Scientist: Which surface does this nanobody cover on its target, a TonB C-terminal domain-containing protein from a Gemmatimonadales bacterium?
The target is: MGPGSGRGAGEGGAIRPPELRDLAFPFDNPPKELRGASLDVTFWVRMDGRVERYRVQPQITDRGYARKFDEVIRAFRFTPARAPDGSRIAGTTTVTFTLPGKRSS
The starting binder is: QVQLQESGGGLVQPGGSLRLSCIASGRTSSIYSMGWFRQVPGKERTFVSGITWRGGSTYYVNSVKGRFTISRDRAKNTVYLQMNSLKPEDTAVYYCAARLGTIGKYYWGQGTQVTVSS

This is the structural model for those sequences.
């Protein structure tokens, strides 16, 4: 059931967003400023399901963590977005990651 | 190698709840993350929710955020998916998955059917 321009989930007439096909996650030891944070990651996904670019909020300022995060996130794969006629198109989607509040022991 | 066994699927009314469980056996000390994927016939298997084994970081696709809760019990080598406010579009075969690192192949369970229908 889709509220957008369409008649519901699975019907023609609405663009279907990319869906994540990966079970990978950046390492658990976030810098102090991100402990317990929820990171909203918006992905721009190519027609082949690969990540073209992404935006993360809040920004990751710790360079080491940001580098590892980038490596993992860019390796994500998605189903491509679909036009109303079912053809593959580029699209966007957002995934929320909730980081631990304490260092993992 | 890791072996995964799901349970808890079934038929439920819209608005209802189900709790899926997945028990891991084998080389479970090497598990990095576990989670759930789902598949509707004729479509690709897609991610639902995941949890890192040591730290407990969680992640969800937007369509289930706020309705589904993933958790794990490391002592029992079990991951759970609490599914509330179920909708017909949640109908699928749900697969438990595990990874032993940030790179590499997934280990999969055999799947458990969830059907949300009046």
């Amino acid at each position: 059931m889709g509220p957008g321009s369409g008649r519901g989930a699975g019907e023609g007439g609405a663009i279907r967003p990319p869906e994540l096909r990966d079970l990978a996650f950046p390492f658990d030891n976030p810098p102090k400023e991100l402990r317990g944070a929820s990171l909203d990651v918006t992905f721009w996904v190519r027609m082949d399901g690969r990540v073209e670019r992404y935006r993360v909020q809040p920004q990751i300022t710790d360079r080491g963590y940001a580098r590892k995060f980038d490596e993992v996130i860019r390796a994500f794969r998605f189903t491509p977005a679909r036009a109303p006629d079912g053809s593959r198109i580029a699209g966007t989607t957002t995934v929320t990651f909730t980081l631990p509040g304490k260092r993992s022991s | 190698q890791v072996q995964l066994q799901e349970s808890g699927g079934g038929l439920v009314q819209p608005g209802g709840s189900l709790r899926l469980s997945c028990i891991a056996s084998g080389r479970t000390s090497s598990i990095y993350s576990m989670g759930w994927f789902r598949q509707v016939p004729g479509k690709e298997r897609t991610f639902v929710s995941g949890i890192t084994w040591r730290g407990g970081s969680t992640y969800y696709v937007n369509s289930v955020k706020g309705r589904f809760t993933i958790s794990r019990d490391r002592a029992k080598n079990t991951v759970y998916l609490q599914m509330n406010s179920l909708k017909p579009e949640d109908t699928a075969v749900y697969y438990c998955a595990a990874r032993l690192g940030t790179i590499g192949k997934y280990y999969w369970g055999q799947g458990t059917q969830v059907t949300v229908s009046s």

Colleague: It covers a long loop, Glu19 to Asp28, and a neighbouring strand beginning at Thr94. The binder's framework and CDRs both take part, and its residues are numbered sequentially, without an antibody scheme. All structures and substitution effects here are inferred by computation, not measured. Each step is compared with the incumbent, the best design so far.

Scientist: How would you describe the impact of Y32S/T52S on binding?

Colleague: Negligible, by prediction, so the incumbent stays. In CDR1, Ser32 loses the tyrosine's hydrogen bond to the backbone of target Phe25. In CDR2, Ser52 still lies against Phe25 and hydrogen-bonds to target Asp28, which may explain the tolerance.

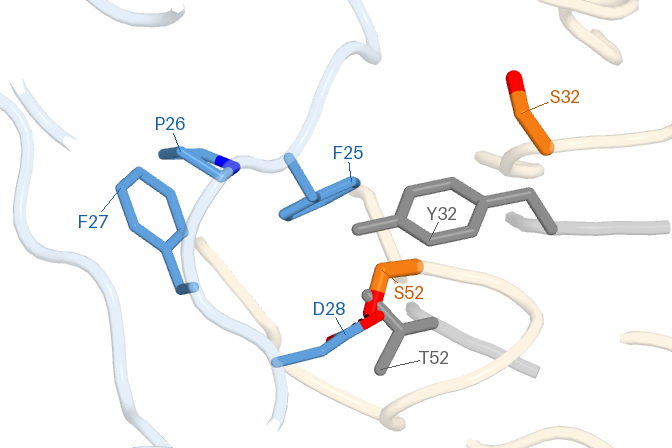
T52S and Y32S beside target Phe25 and Asp28, with old side chains gray, new ones orange and target residues blue. Here and below, any dashes link polar atoms that lie close in one sampled model; a bond that most other predictions lack is treated as absent in the text.

Scientist: Is the R54H/Y106E variant's binding stronger or weaker?

Colleague: Neither; it is predicted to be about equal and is not kept. Position 54 in CDR2 only grazes target Asp28 either way. In CDR3, Tyr106 hydrogen-bonded to target Asp22 and the Leu23 backbone, whereas Glu106 puts a like charge near Asp22. That costs surprisingly little, hinting that the tyrosine's bonds are dispensable.

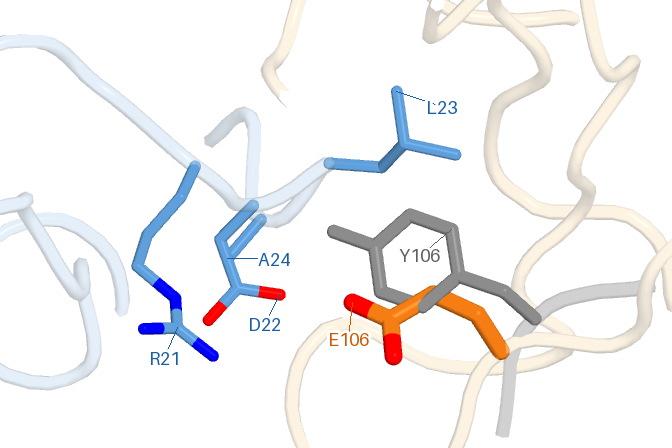
Y106E near target Asp22 and Leu23.

Scientist: Does binding survive T52K/R99I/T102L intact?

Colleague: No, it is predicted to weaken, and no reliable pose emerges. Isoleucine cannot keep the salt bridge from CDR3's Arg99 to target Asp22, and Lys52 may crowd target Phe25. Thr102 had little contact to lose. The blame cannot be divided.

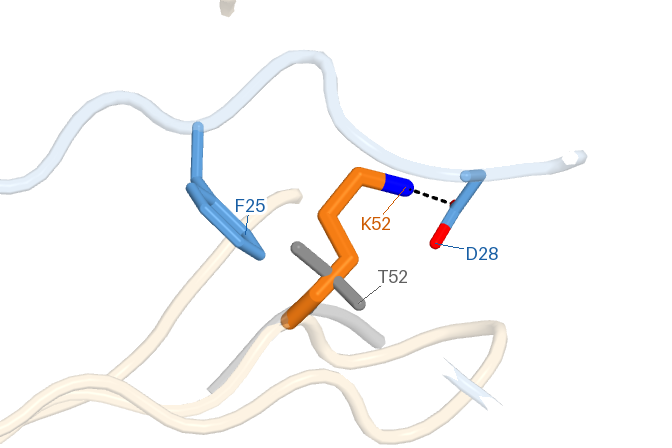
T52K beside target Phe25 and Asp28.

Scientist: Predict the consequence of Y106L for target engagement.

Colleague: Stronger predicted engagement, making this the incumbent. Leucine gives up the tyrosine's hydrogen bonds but still rests on target Leu23, whose backbone now bonds to binder Ser33. A compact nonpolar side chain may suit this spot better.

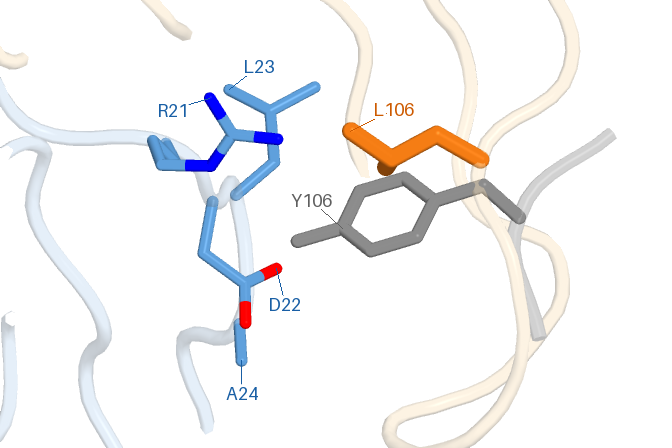
Y106L beside target Asp22 and Leu23.

Scientist: Would you expect G35T/G55P/Y59F to loosen the binder's hold?

Colleague: Yes, the predicted hold loosens greatly, with no dependable pose. Gly35 in CDR1 sat near target Leu23, Gly55 in CDR2 near target Asp28, and Tyr59 in CDR2 against target Phe25 and Phe97. Replacing glycines can crowd neighbours or restrict the backbone, but no substitution is isolated.

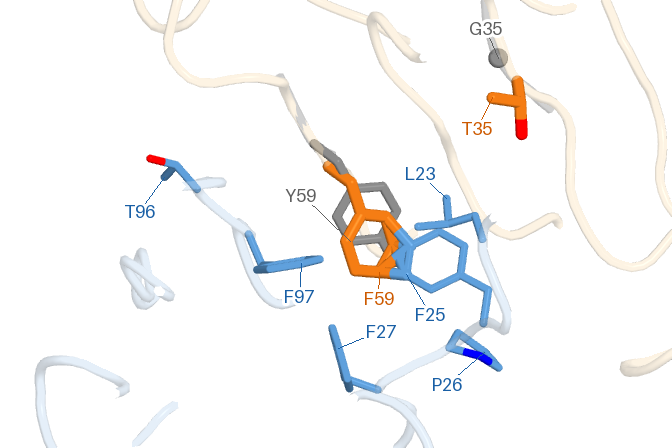
Y59F and G35T with target Leu23, Phe25 and Phe97.

Scientist: Characterise the binding outcome of A97W.

Colleague: Severely impaired, in the prediction. Ala97, at the base of CDR3, just brushes target Leu23. With tryptophan the binder has no trustworthy placement, suggesting there is no room for the large ring.

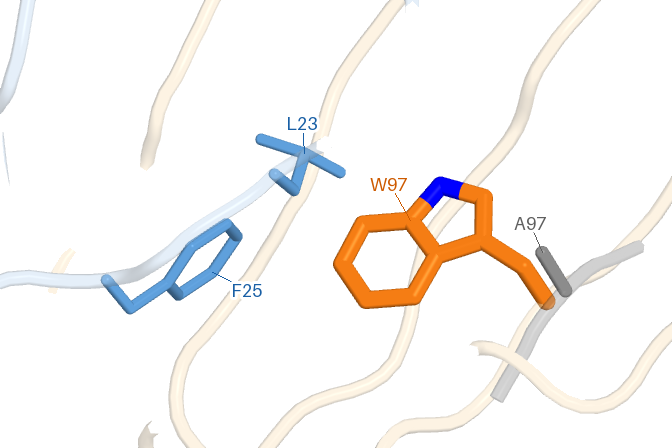
A97W near target Leu23 and Phe25.

Scientist: What impact does S33K/Y59A have?

Colleague: Negligible in the model, so neither is kept. Lys33 trades serine's backbone hydrogen bond for contact with target Leu23 and Phe25. Ala59 loses Phe25 but touches target Ala24 and Phe97. The ring at 59 seems dispensable, unless the lysine is compensating.

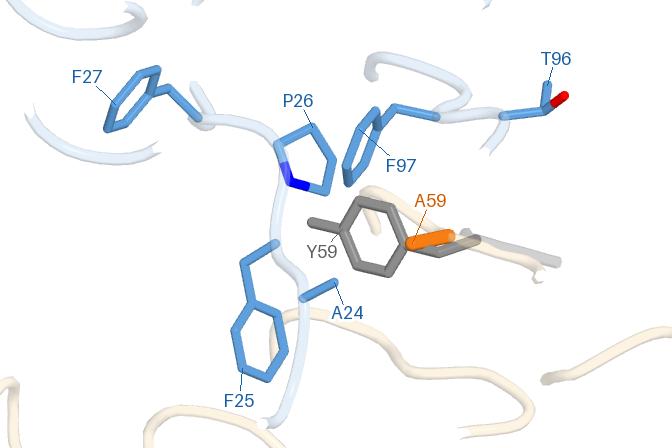
Y59A with target Ala24, Phe25 and Phe97.

Scientist: Pick the word for Y59L alone: stronger or weaker?

Colleague: Neither; predicted binding is about equal, and the incumbent stands. Leucine keeps target Phe25 and Phe97 and adds Val95. Binder Lys65 meanwhile loses its salt bridge to target Asp40, perhaps offsetting that.

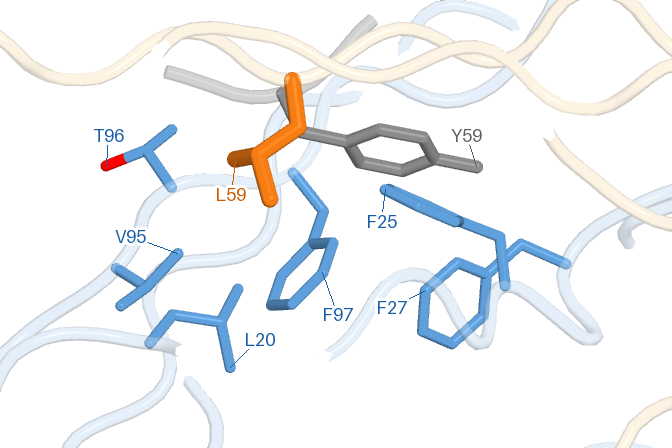
Y59L among target Phe25, Val95 and Phe97.

Scientist: Does binding come through G35I/Y59M/R99L intact?

Colleague: No, it is computed to weaken, leaving the pose uncertain. Ile35 adds bulk near target Leu23, and Leu99 cannot pair with target Asp22. Either seems a likelier cause than Met59, since that position has tolerated both alanine and leucine.

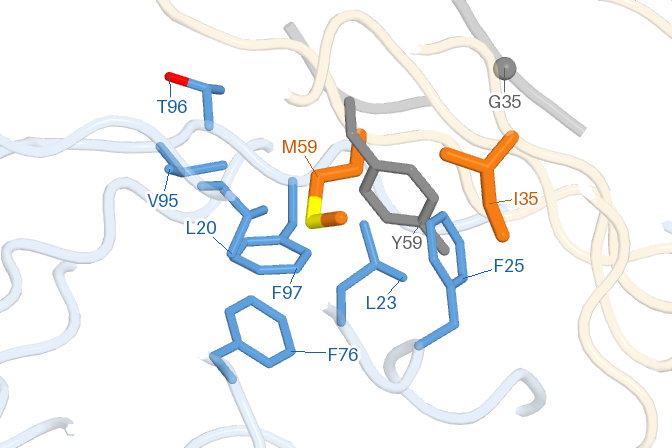
Y59M and G35I with target Leu23, Phe25 and Phe97.

Scientist: What do you predict Y32N/G35S/T52L does to engagement?

Colleague: Probably much weaker engagement, without a credible pose. Tyr32 and Thr52 both lay against target Phe25, and leucine cannot make threonine's hydrogen bond to target Asp28. Every step replacing Gly35 has lost the pose, though always alongside other substitutions.

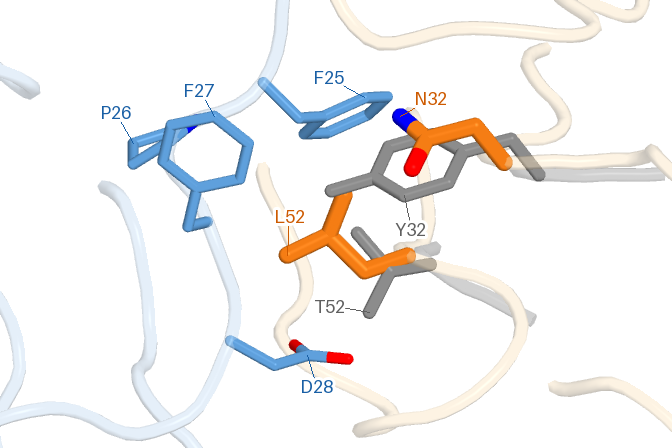
T52L and Y32N near target Phe25 and Asp28.

Scientist: Would S57I/Y59L/R99K loosen the hold?

Colleague: No, the modelled hold tightens, and all three enter the incumbent. In CDR2, Ser57 hydrogen-bonded to target Asp28; isoleucine instead nestles among target Phe25, Pro26, Asp28, Phe97 and Leu99, spanning loop and strand. Leu59 again reaches target Val95, and Lys99 preserves the salt bridge to target Asp22. Since Y59L alone was neutral, Ile57's nonpolar contact is a plausible source of the gain, though it is not isolated.

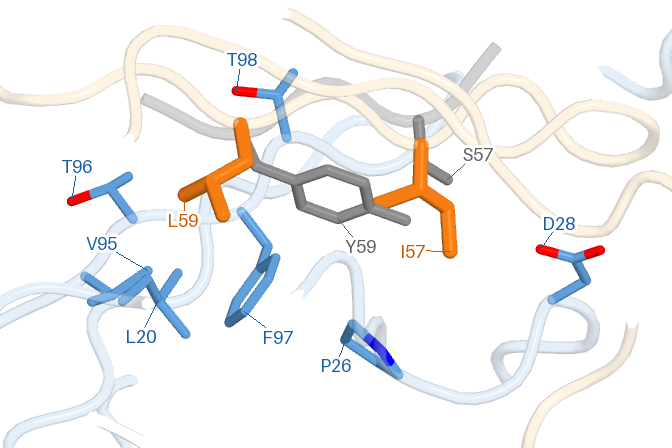
S57I and Y59L with target Pro26, Asp28, Val95 and Phe97.

Scientist: How would you characterise the outcome of I57L?

Colleague: Impaired binding, as predicted by the model. Leucine keeps target Phe25 and Leu99 and reaches Pro100, but loses Pro26, Asp28 and Phe97. The two side chains are isomers, so shape appears to matter beyond greasiness.

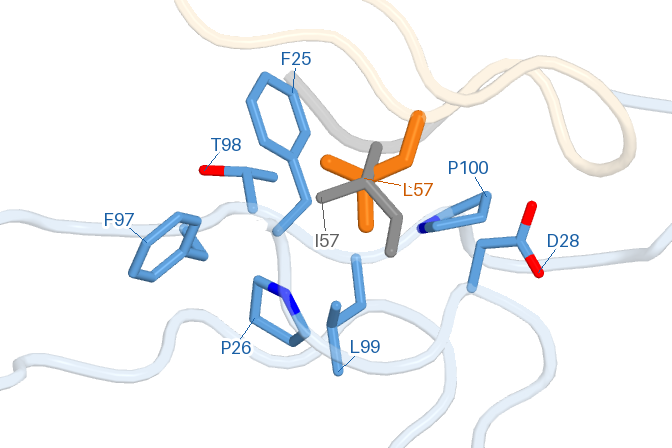
I57L among target Phe25, Phe97, Leu99 and Pro100.

Scientist: Describe the impact of I51V/T52D/L106Y.

Colleague: Negative, according to the prediction. Position 51 in CDR2 only skims target Phe25 either way. Asp52 loses the hydrogen bond to target Asp28 and may be repelled by it. Tyr106 regains its bond to the target's Leu23 backbone, but reverses an earlier favorable substitution, so the loss could come from either.

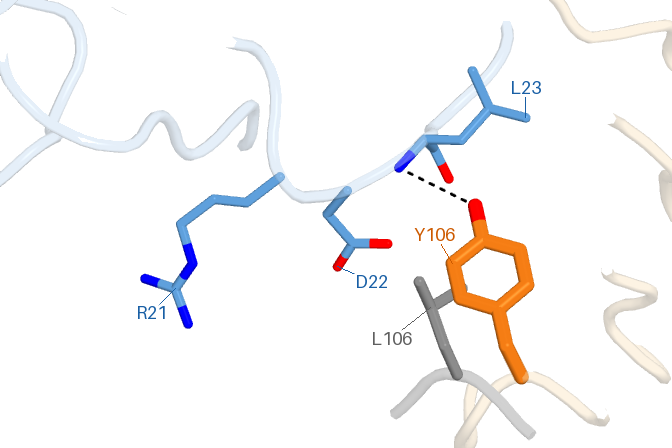
L106Y beside target Asp22 and Leu23.

Scientist: Is the L59P variant stronger or weaker?

Colleague: Weaker, by prediction. Proline still touches target Phe25 and Phe97 but no longer Val95. Tyrosine managed without Val95 too, so proline's constraint on the backbone may be the larger problem.

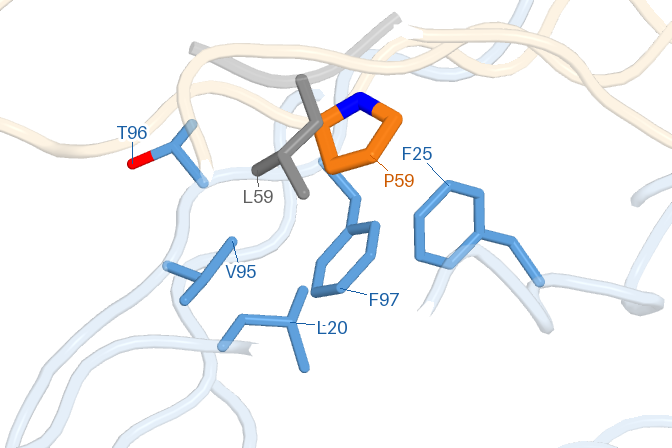
L59P with target Phe25, Val95 and Phe97.

Scientist: Does binding survive G56W intact?

Colleague: No, it is expected to weaken. Gly56 in CDR2 hardly met target Thr98, while tryptophan lies against target Pro100 and Arg103. But binder Thr52 and Gly55 lose their hydrogen bonds to target Asp28, suggesting that the added contact disturbs the turn.

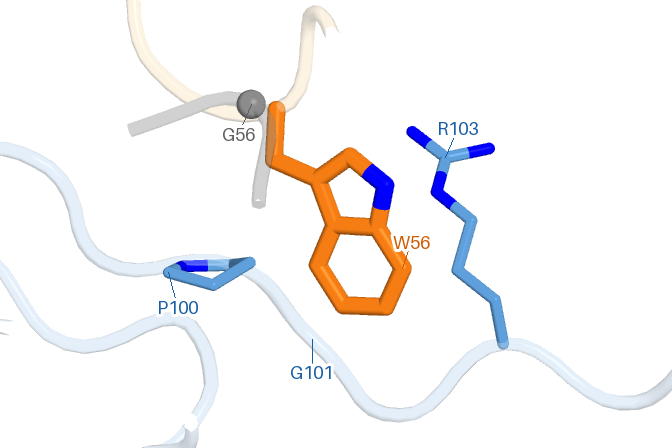
G56W near target Pro100 and Arg103.

Scientist: Predict the consequence of G55N/T58A for engagement.

Colleague: Much stronger predicted engagement, and both join the incumbent. Gly55's backbone bonded to target Asp28; asparagine instead hydrogen-bonds to target Asn29 and the Phe27 backbone. Ala58 keeps the backbone-to-backbone bond with target Thr98, which needs no particular side chain. Binder Tyr32, Ile57 and Leu59 also gain target Pro26, Phe27 and Phe76, respectively. Asn55's amide looks well suited to this polar stretch, but the pair shares the credit.

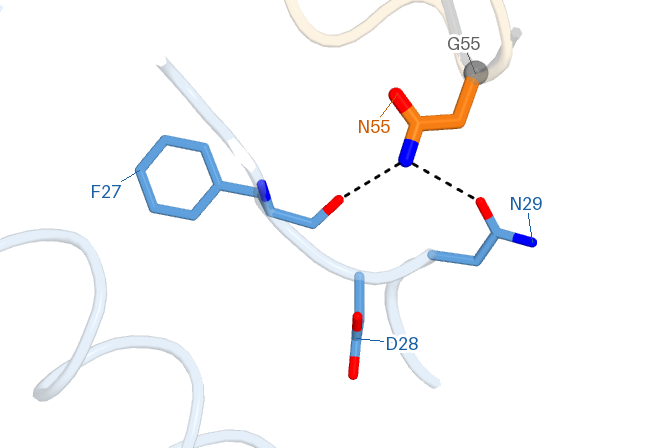
G55N beside target Phe27, Asp28 and Asn29.

Scientist: Would you expect L106Y alone to loosen the hold?

Colleague: Yes, the computed hold loosens sharply. Tyrosine touches target Leu23 and bonds to its backbone, but binder Ser33 loses its own bond there, and binder Tyr32 loses target Pro26. The bulkier ring may shift how the target loop sits against CDR1.

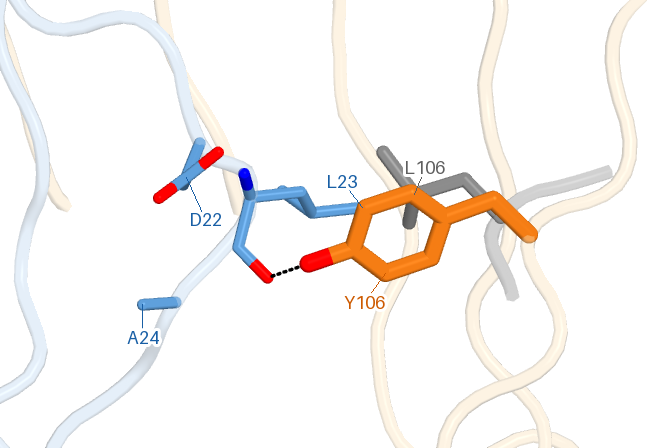
L106Y near target Asp22, Leu23 and Ala24, with the old binder laid onto the new pose.

Scientist: Characterise the binding outcome of N55G/I57A.

Colleague: Greatly impaired, in the model. Gly55 returns to bonding with target Asp28, giving up Phe27 and Asn29, and Ala57 is too short to keep isoleucine's contact with target Phe27 and Leu99. Both losses probably matter, though they cannot be separated.

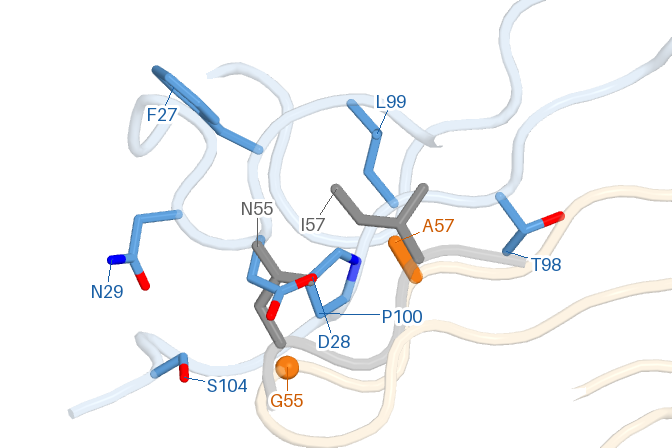
I57A and N55G with target Phe27, Asp28, Asn29 and Leu99.

Scientist: Which design is best overall?

Colleague: The one carrying G55N/S57I/T58A/Y59L/R99K/Y106L. Its predicted binding is far better than the start's, with a confidently modelled interface.
Its sequence is: QVQLQESGGGLVQPGGSLRLSCIASGRTSSIYSMGWFRQVPGKERTFVSGITWRNGIALYVNSVKGRFTISRDRAKNTVYLQMNSLKPEDTAVYYCAAKLGTIGKLYWGQGTQVTVSS

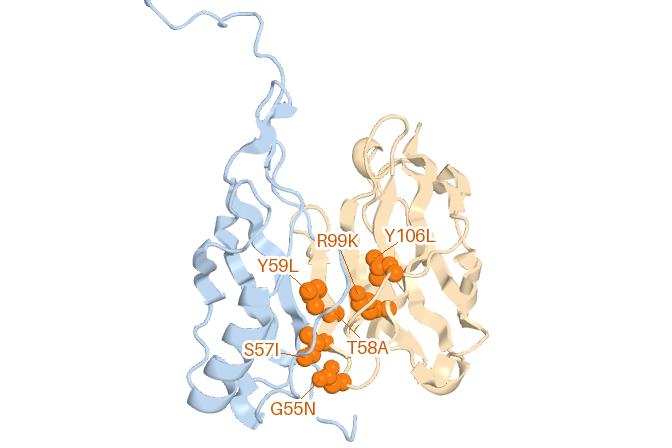
The final complex, with the target pale blue, the binder pale orange and side chains that differ from the start as orange spheres.

Scientist: So what does this target want from a binder?

Colleague: The predictions favor well-fitted nonpolar side chains with a few polar anchors. Binder position 57 prefers isoleucine, against target Phe27 and Leu99, and 106 prefers leucine, against target Leu23. Position 59 is more tolerant, with leucine reaching target Phe25, Phe76, Val95 and Phe97. Framework Phe37 and Phe47 also cover target Leu23.

For anchors, they favor Asn55 beside target Phe27 and Asn29, in company with Ala58, and a positive charge at 99 facing target Asp22. Backbone bonds from binder 58 and 60 hold the target strand, and Ser33 bonds to the target loop.

They disfavor tryptophan at binder 56 or 97, proline at 59, leucine at 57 and tyrosine at 106. On less direct evidence, they also favor keeping Gly35 and a small hydroxyl side chain at 52.